# Nanobody design review: acyl-ACP thioesterase

The nanobody covered a patch of strands and loops on an acyl-ACP thioesterase from Lactobacillaceae, where hydrophobic side chains lay among arginines and lysines. All structures and binding changes described here were computed, not measured in the lab.

Target sequence: MPAKEFEETHRVTFYETDVTNTVTPAMLINMIILASEDQTNSLGVGAKMVTELGIGWVVTQYKIDITRMPTIDETIKLKTQASCYNRYFAFREFWVHDASGAECVHIESIWVTMNHHTRKIVSIPEEVITPFETEQVKMIPRLGRPKRLDDADQLMTKDYRVRFFDIDGNGHVNNSRYFDWLLDALPMSFLTRHRLVSMNIRFENEVQYHHDVKSEAALVTDSNDPIVTKHHILLDNGDVATEAECHWQPIMN

Starting nanobody: QVQLQESGGGLVQPGGSLRLSCAASGDTDYIFKMGWYRQSPGKQRELVATIYTVLRTEHVYSVKGRFTISRENAKNAWYLQMNSLKPEDTGVYYCHALLRDDSESWGQGTQVTVSS

Structure prediction before any mutation:
Amino acid sequence: MPAKEFEETHRVTFYETDVTNTVTPAMLINMIILASEDQTNSLGVGAKMVTELGIGWVVTQYKIDITRMPTIDETIKLKTQASCYNRYFAFREFWVHDASGAECVHIESIWVTMNHHTRKIVSIPEEVITPFETEQVKMIPRLGRPKRLDDADQLMTKDYRVRFFDIDGNGHVNNSRYFDWLLDALPMSFLTRHRLVSMNIRFENEVQYHHDVKSEAALVTDSNDPIVTKHHILLDNGDVATEAECHWQPIMN
Amino acid sequence: QVQLQESGGGLVQPGGSLRLSCAASGDTDYIFKMGWYRQSPGKQRELVATIYTVLRTEHVYSVKGRFTISRENAKNAWYLQMNSLKPEDTGVYYCHALLRDDSESWGQGTQVTVSS
């Protein structure tokens, strides 16, 4: 029996786009998370209910595939489905369709539940997943591991300080901020001349308020169809908070 | 499938230190939680420490403050640093991995003996 789907309409606003007039990856994530929250609330298993159980959902990985990023003022449809789960992992998908019904973006994501007090990852409680009618499987889909930076890479680097405004209502850095940090290490000339066609991002450590983070990126040597970049976010102590691999195509005039 | 191999055990005097290592081989990207258990003579196996491959949260049980769990980022290995060892720490230490399909892998164990 297929899991429940949820759809809603969204108009792309000016603060969701960059100088290229297309949706930023950070804002794309904010849009699809809102759609997921709207579904969970409509089924009575939203953030309030989950918090009362003493747990929270935490995303561990996104795989984003982009045919075309929506543009400013465009009306799009956001669709989401909690597609399958096992004891510890939930797999949720998102789709963005344009007004003609053409698929623009497909996002796959892997989630765990964490006990707030112990900070342990716990088994997914049945009461938080059952209302979605999600299929229980032995193995959820694997999204692969982003290519890692190595000692031979020529690094592009930027430093960031975690600001008050980067912290969400739970006291954690908003996951969308990682996308801006990861991509902003690339030169503006690169970002304006290439379109993102896929991104694979894994979250490994929590970034905390009052910390500095370092974004490092490198071009994969000899990549050109697609152009591939490798990324990570480093904490002050040198630990990796996030890893990502991005694929790009030139914007041709 | 994941295979685990412990090393670093041995005989040590009270107050001494040991560093246990666990080497993983096979489909190591499948590992979700890594840990150390111990079995003292005549007792049940007990959890000592865990670390997750996701969100890198560390938990040390019963011996907090003397033992530290860590992992090597680019390697398929994790460690238990044991300081200020006491005779009660004597036992067989097992590394443990929980895989994303909810299956488990165990090492064969390494003996730690703390005696004068």

Numbering runs sequentially along each chain, without an antibody scheme. Every mutation was in the binder and was made on the current lead, initially the starting nanobody.

## Design 1

The p.Tyr30Trp/p.Phe32Ile variant was predicted to bind far more weakly than the current lead. In CDR1, Tyr30 had rested against target Arg142, and Phe32 against target Tyr88, Phe89 and Ile121. The variant could not be placed reliably. Either the bulkier tryptophan or the loss of the phenylalanine ring may have spoiled the fit.

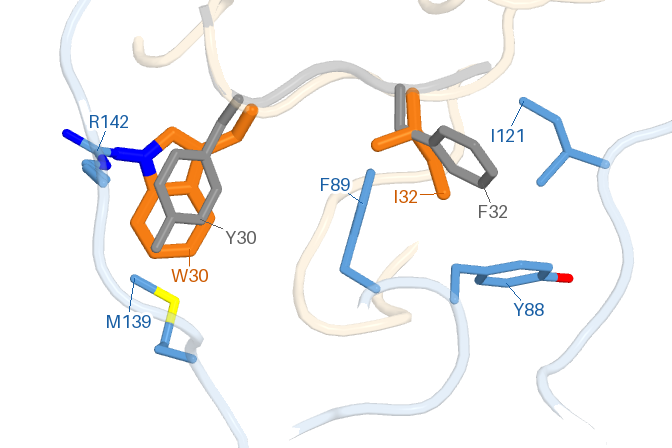
Positions of p.Tyr30Trp/p.Phe32Ile near target Tyr88, Phe89 and Arg142, with old side chains gray, new ones orange and target residues blue. These views use one predicted model apiece and draw its polar contacts as dashes; some don't hold up in repeat predictions, and the text doesn't count them.

## Design 2

The predicted outcome of p.Val54Asp/p.Asp101Trp was a large loss. CDR2 Val54 had packed against target Thr60 and Ile121, while CDR3 Asp101 only grazed target Asn86 and Lys138. No dependable pose emerged. Burying a charge in place of valine was a plausible cost, though the tryptophan could also have interfered.

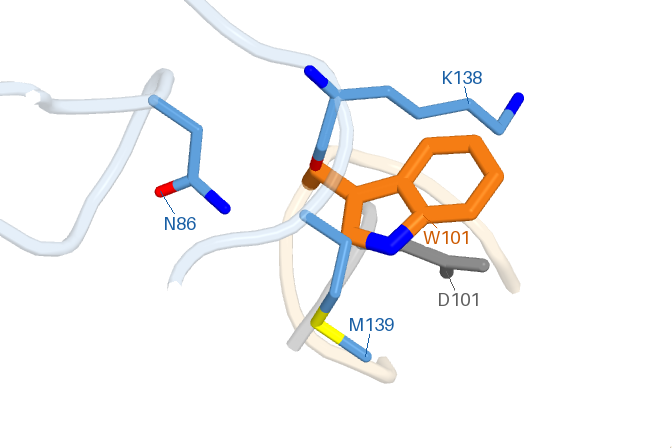
The p.Asp101Trp mutation, overlaid on the earlier pose, near target Asn86, Lys138 and Met139.

## Design 3

In the model, p.Tyr30Leu/p.Lys33Leu left affinity about unchanged. Leu30 kept the contact with target Arg142 and added target Met139, which binder Arg100 now also reached. Position 33 made no steady contact as either residue. An aromatic ring therefore seemed dispensable at position 30, but the current lead stayed.

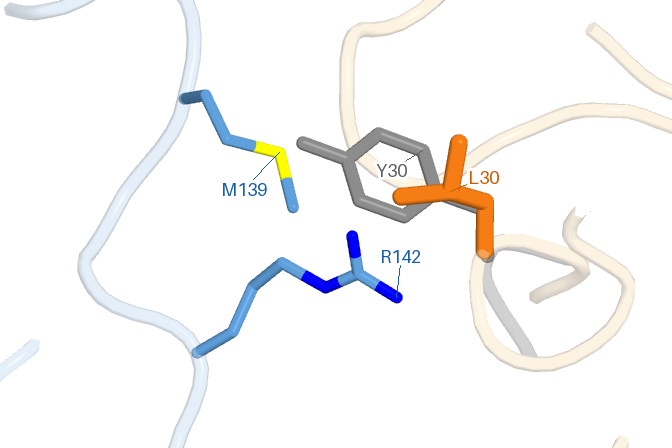
The p.Tyr30Leu mutation beside target Met139 and Arg142.

## Design 4

The computed binding call for p.Phe32Met/p.Arg56Asn was a large loss. CDR2 Arg56 had formed a salt bridge with target Asp239, packed against target Asn205 and hydrogen-bonded backbone to backbone with target Glu204. Short, neutral asparagine could not supply that bridge, and methionine lacked the flat ring of Phe32. With the pose uncertain, either could have been responsible.

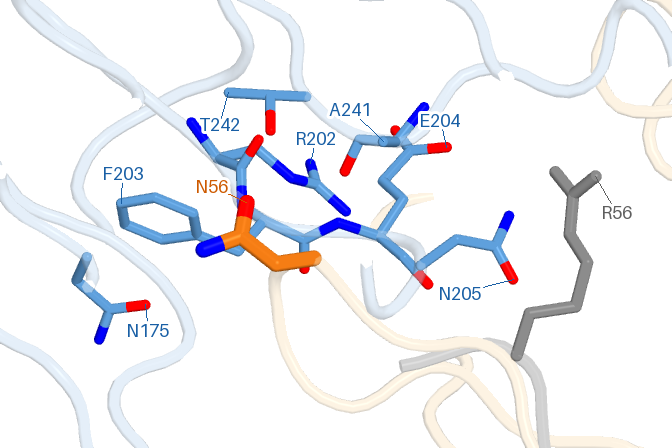
The p.Arg56Asn mutation, overlaid on the earlier pose, near target Glu204 and Asn205.

## Design 5

Modelled with the target, p.Phe32Tyr/p.Tyr52Val appeared to be a much weaker binder. CDR2 Tyr52 had packed on target Ile121 and hydrogen-bonded to its backbone, a bond that a valine side chain cannot make. Tyrosine at 32 kept the ring but brought a hydroxyl to a hydrophobic site. No trustworthy pose was available to distinguish these possible costs.

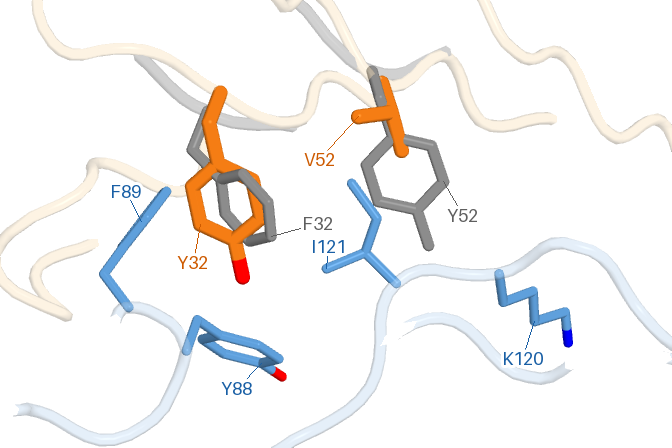
The p.Phe32Tyr/p.Tyr52Val mutations, overlaid on the earlier pose, near target Tyr88, Phe89, Lys120 and Ile121.

## Design 6

When p.Phe32Leu/p.Leu98Phe went into the binder, predicted affinity fell sharply. Phe32 and CDR3 Leu98 had both touched target Tyr88. Exchanging them preserved the overall hydrophobic content yet gave no reliable pose, suggesting that shape and placement mattered here.

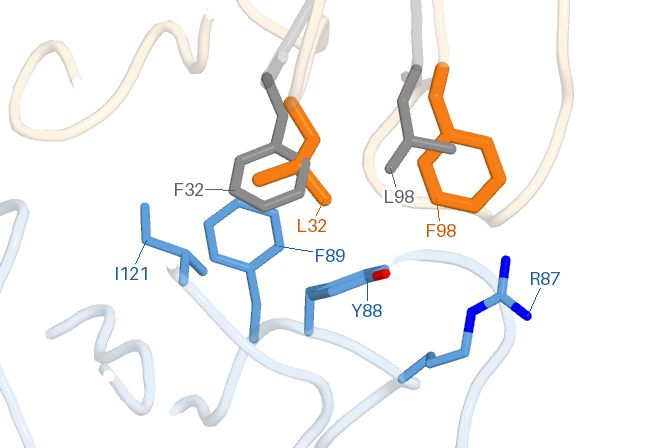
The p.Phe32Leu/p.Leu98Phe mutations near target Tyr88 and Phe89.

## Design 7

Against the current lead, p.Phe32Thr/p.Tyr52Leu was expected to bind much less tightly. It removed both rings that had met target Ile121, along with the hydrogen-bonding hydroxyl of Tyr52. The pose was unresolved, and the smaller side chains may have left this hydrophobic surface poorly covered.

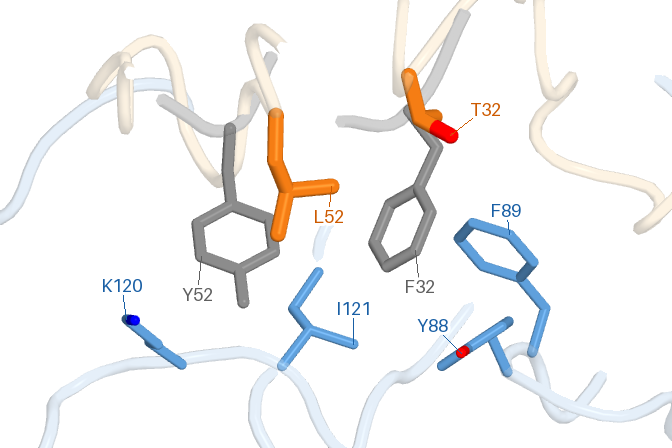
The p.Phe32Thr/p.Tyr52Leu mutations near target Tyr88, Phe89 and Ile121.

## Design 8

For target engagement, p.Arg56Asn/p.Arg100Val came out as a predicted loss. CDR3 Arg100 had lain against target Phe89, close to the like charge of target Arg202. Valine would remove that repulsion but shorten the reach, while Asn56 again gave up the bridge to target Asp239. Without a credible pose, the effects could not be separated.

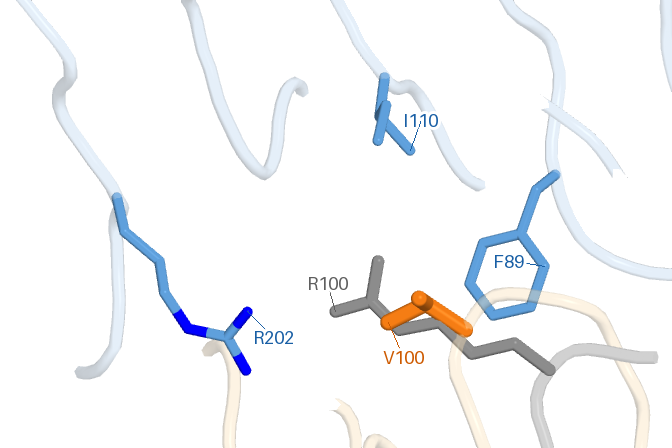
The p.Arg100Val mutation near target Phe89, Ile110 and Arg202.

## Design 9

What p.Tyr52Trp/p.Asp102Tyr did in the model was lower affinity greatly. CDR3 Asp102 had paired with target Arg87, and tyrosine removed the charge needed for that salt bridge. Tryptophan at 52 was larger and lacked the hydroxyl suited to the backbone of target Ile121. Either might explain why the variant found no settled pose.

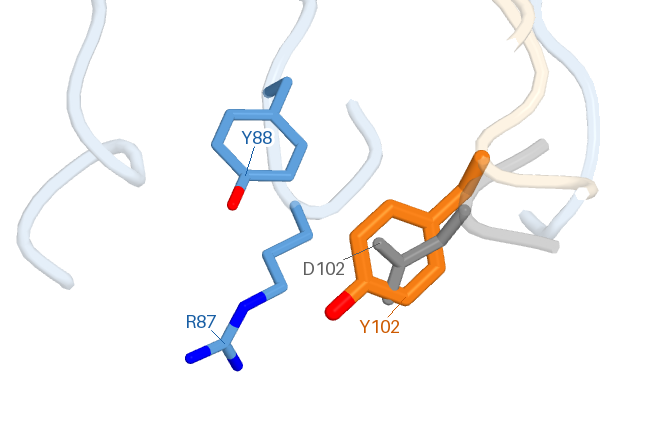
The p.Asp102Tyr mutation near target Arg87 and Tyr88.

## Design 10

The computed call for p.Tyr30Leu/p.Leu55Ile was a large gain. Leu30 again touched target Met139 and Arg142. CDR2 Ile55 retained the packing of Leu55 on target Val58 and Met114, although the backbone hydrogen bond to target Glu204 disappeared. Elsewhere, binder Asp29 gained a salt bridge to target Arg202, while binder Arg100 and Asp101 reached target Met139 and Lys138, respectively.

Because Leu30 had been part of a neutral pair in design 3, the branching of isoleucine may have helped reseat the loops, but neither mutation was tested alone. Both were carried into the new lead.

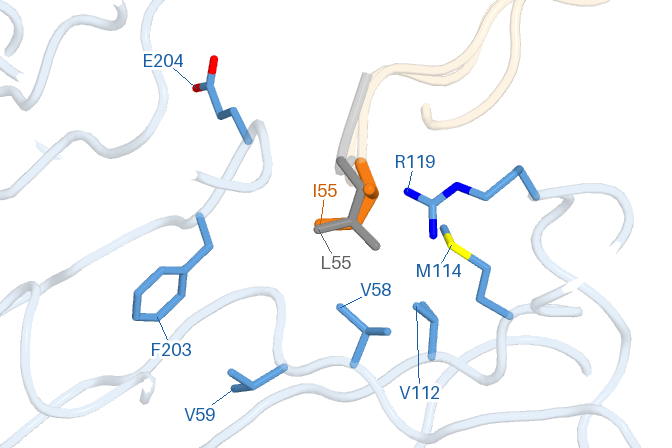
The p.Leu55Ile mutation near target Val58, Met114 and Glu204.

## Design 11

The p.Tyr52His/p.Thr57Asp variant seemed a far weaker binder when modelled in complex. In the current lead, Tyr52 packed against target Lys120 and Ile121, and CDR2 Thr57 hydrogen-bonded to the backbone of target Arg119. Histidine offered less packing surface, and aspartate lacked the donor hydroxyl of threonine. These remained possible explanations, since the variant could not be positioned with confidence.

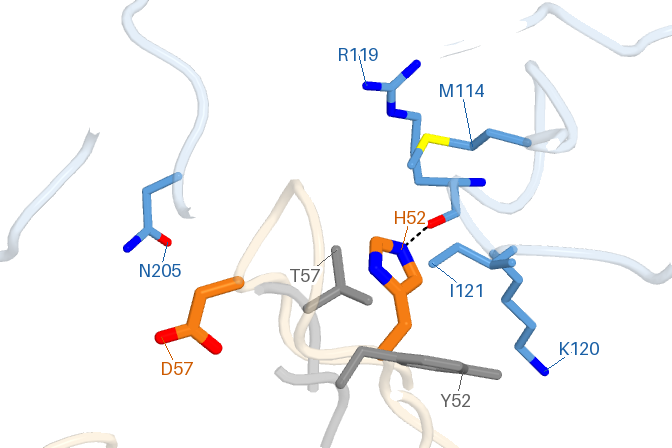
The p.Tyr52His/p.Thr57Asp mutations near target Arg119, Lys120 and Ile121.

## Design 12

Putting p.Leu30Asn/p.Ile55Leu into the binder reduced predicted affinity. Polar Asn30 still touched target Arg142 but no longer target Met139. Leu55 kept the packing on target Val58 and Met114 and restored the backbone bond to target Glu204, while binder Asp29 lost its bridge to target Arg202. That bridge had appeared only with Leu30 and Ile55 together, and the recovered hydrogen bond apparently did not offset the losses.

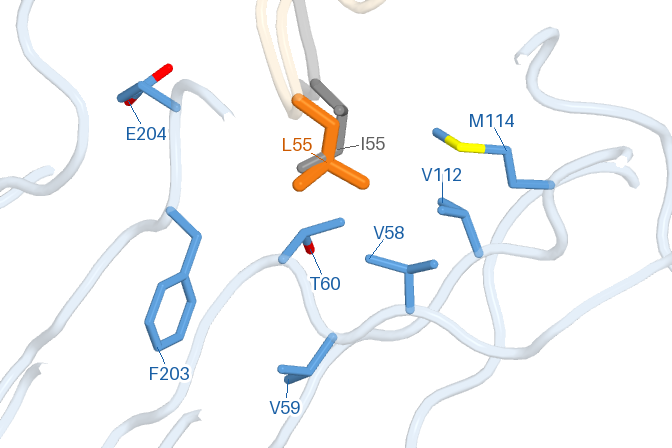
The p.Ile55Leu mutation near target Val58, Met114 and Glu204.

## Design 13

Compared with the current lead, p.Lys33Leu/p.Glu104His was predicted to bind more tightly. Neither CDR1 position 33 nor CDR3 position 104 touched the target steadily before or after, and binder Thr57 lost its hydrogen bond to target Arg119. The contacts did not explain the gain, which may have come from altered loop conformation. Both mutations were kept in the new lead.

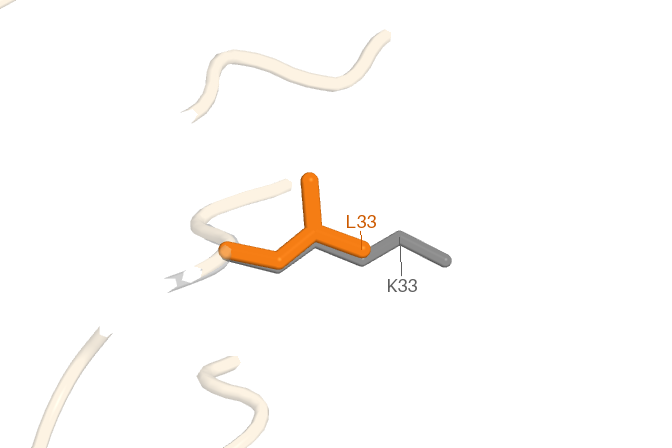
The p.Lys33Leu mutation, with no target residue close enough to be drawn.

## Design 14

The modelled outcome of p.Asp27Asn/p.Thr57Ile was a large loss. CDR1 Asp27 had formed a salt bridge with target Arg142, whereas Asn27 made no steady contact. Neighbouring Asp29 also lost its bridges to target Arg142, Arg145 and Arg202. Ile57 kept the packing on target Arg119 and added target Met114, and binder Val54 reached target Phe89. The extra packing seemingly could not compensate for the broken charge network.

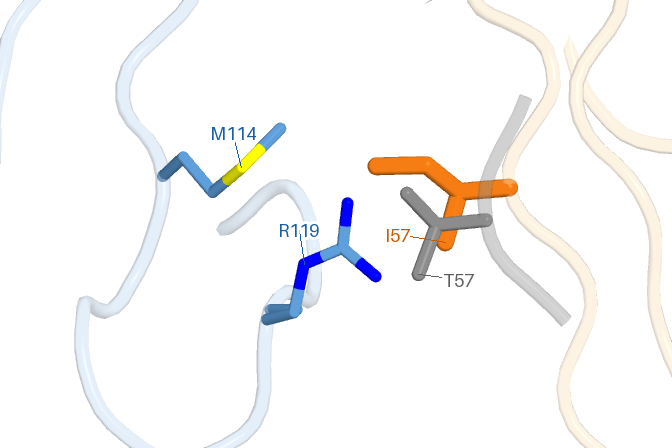
The p.Thr57Ile mutation near target Met114 and Arg119.

## The final design

Design 13 was the best overall, carrying p.Tyr30Leu/p.Lys33Leu/p.Leu55Ile/p.Glu104His. Its interface was confidently modelled, and it was predicted to bind far better than the starting nanobody.

Final sequence: QVQLQESGGGLVQPGGSLRLSCAASGDTDLIFLMGWYRQSPGKQRELVATIYTVIRTEHVYSVKGRFTISRENAKNAWYLQMNSLKPEDTGVYYCHALLRDDSHSWGQGTQVTVSS

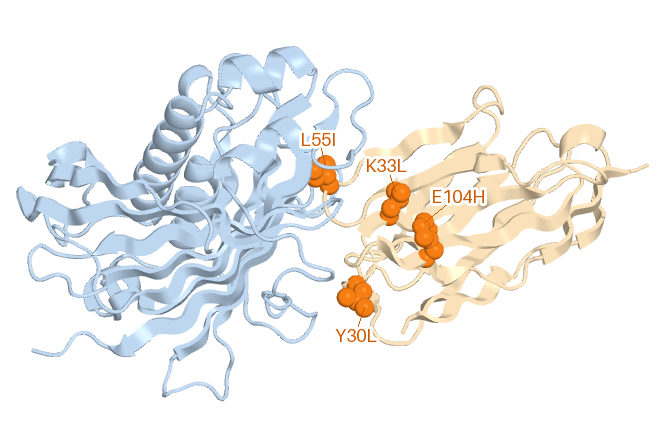
The whole final complex, with the target pale blue, the binder pale orange and side chains that differ from the start as orange spheres.

## What the predictions favored

Because mutations came in pairs, these preferences are inferences. The predictions favored acidic side chains facing the target's arginines: binder Asp27 at Arg142, Asp29 at Arg142, Arg145 and Arg202, and Asp102 at Arg87. Binder Arg56 supplied the opposite charge for target Asp239.

The hydrophobic surface favored particular shapes. Binder Phe32 and Leu98 met target Tyr88, and Phe32 also met target Phe89. Binder Tyr52 offered target Ile121 both a ring and a hydrogen bond, beside binder His59 and Tyr61 on target Lys120. Aliphatic side chains suited binder position 30 (leucine at target Met139), 54 (valine at target Thr60) and 55 (isoleucine at target Met114 and Ile121). Leu33 and His104 helped as a pair without steady contact.

Every design that replaced Phe32 or Tyr52, neutralized Asp27, Arg56 or Asp102, or put a charge at 54 or 57 was predicted to bind more weakly. The models favored avoiding those changes and preserving the salt bridges while adjusting the aliphatic packing around them.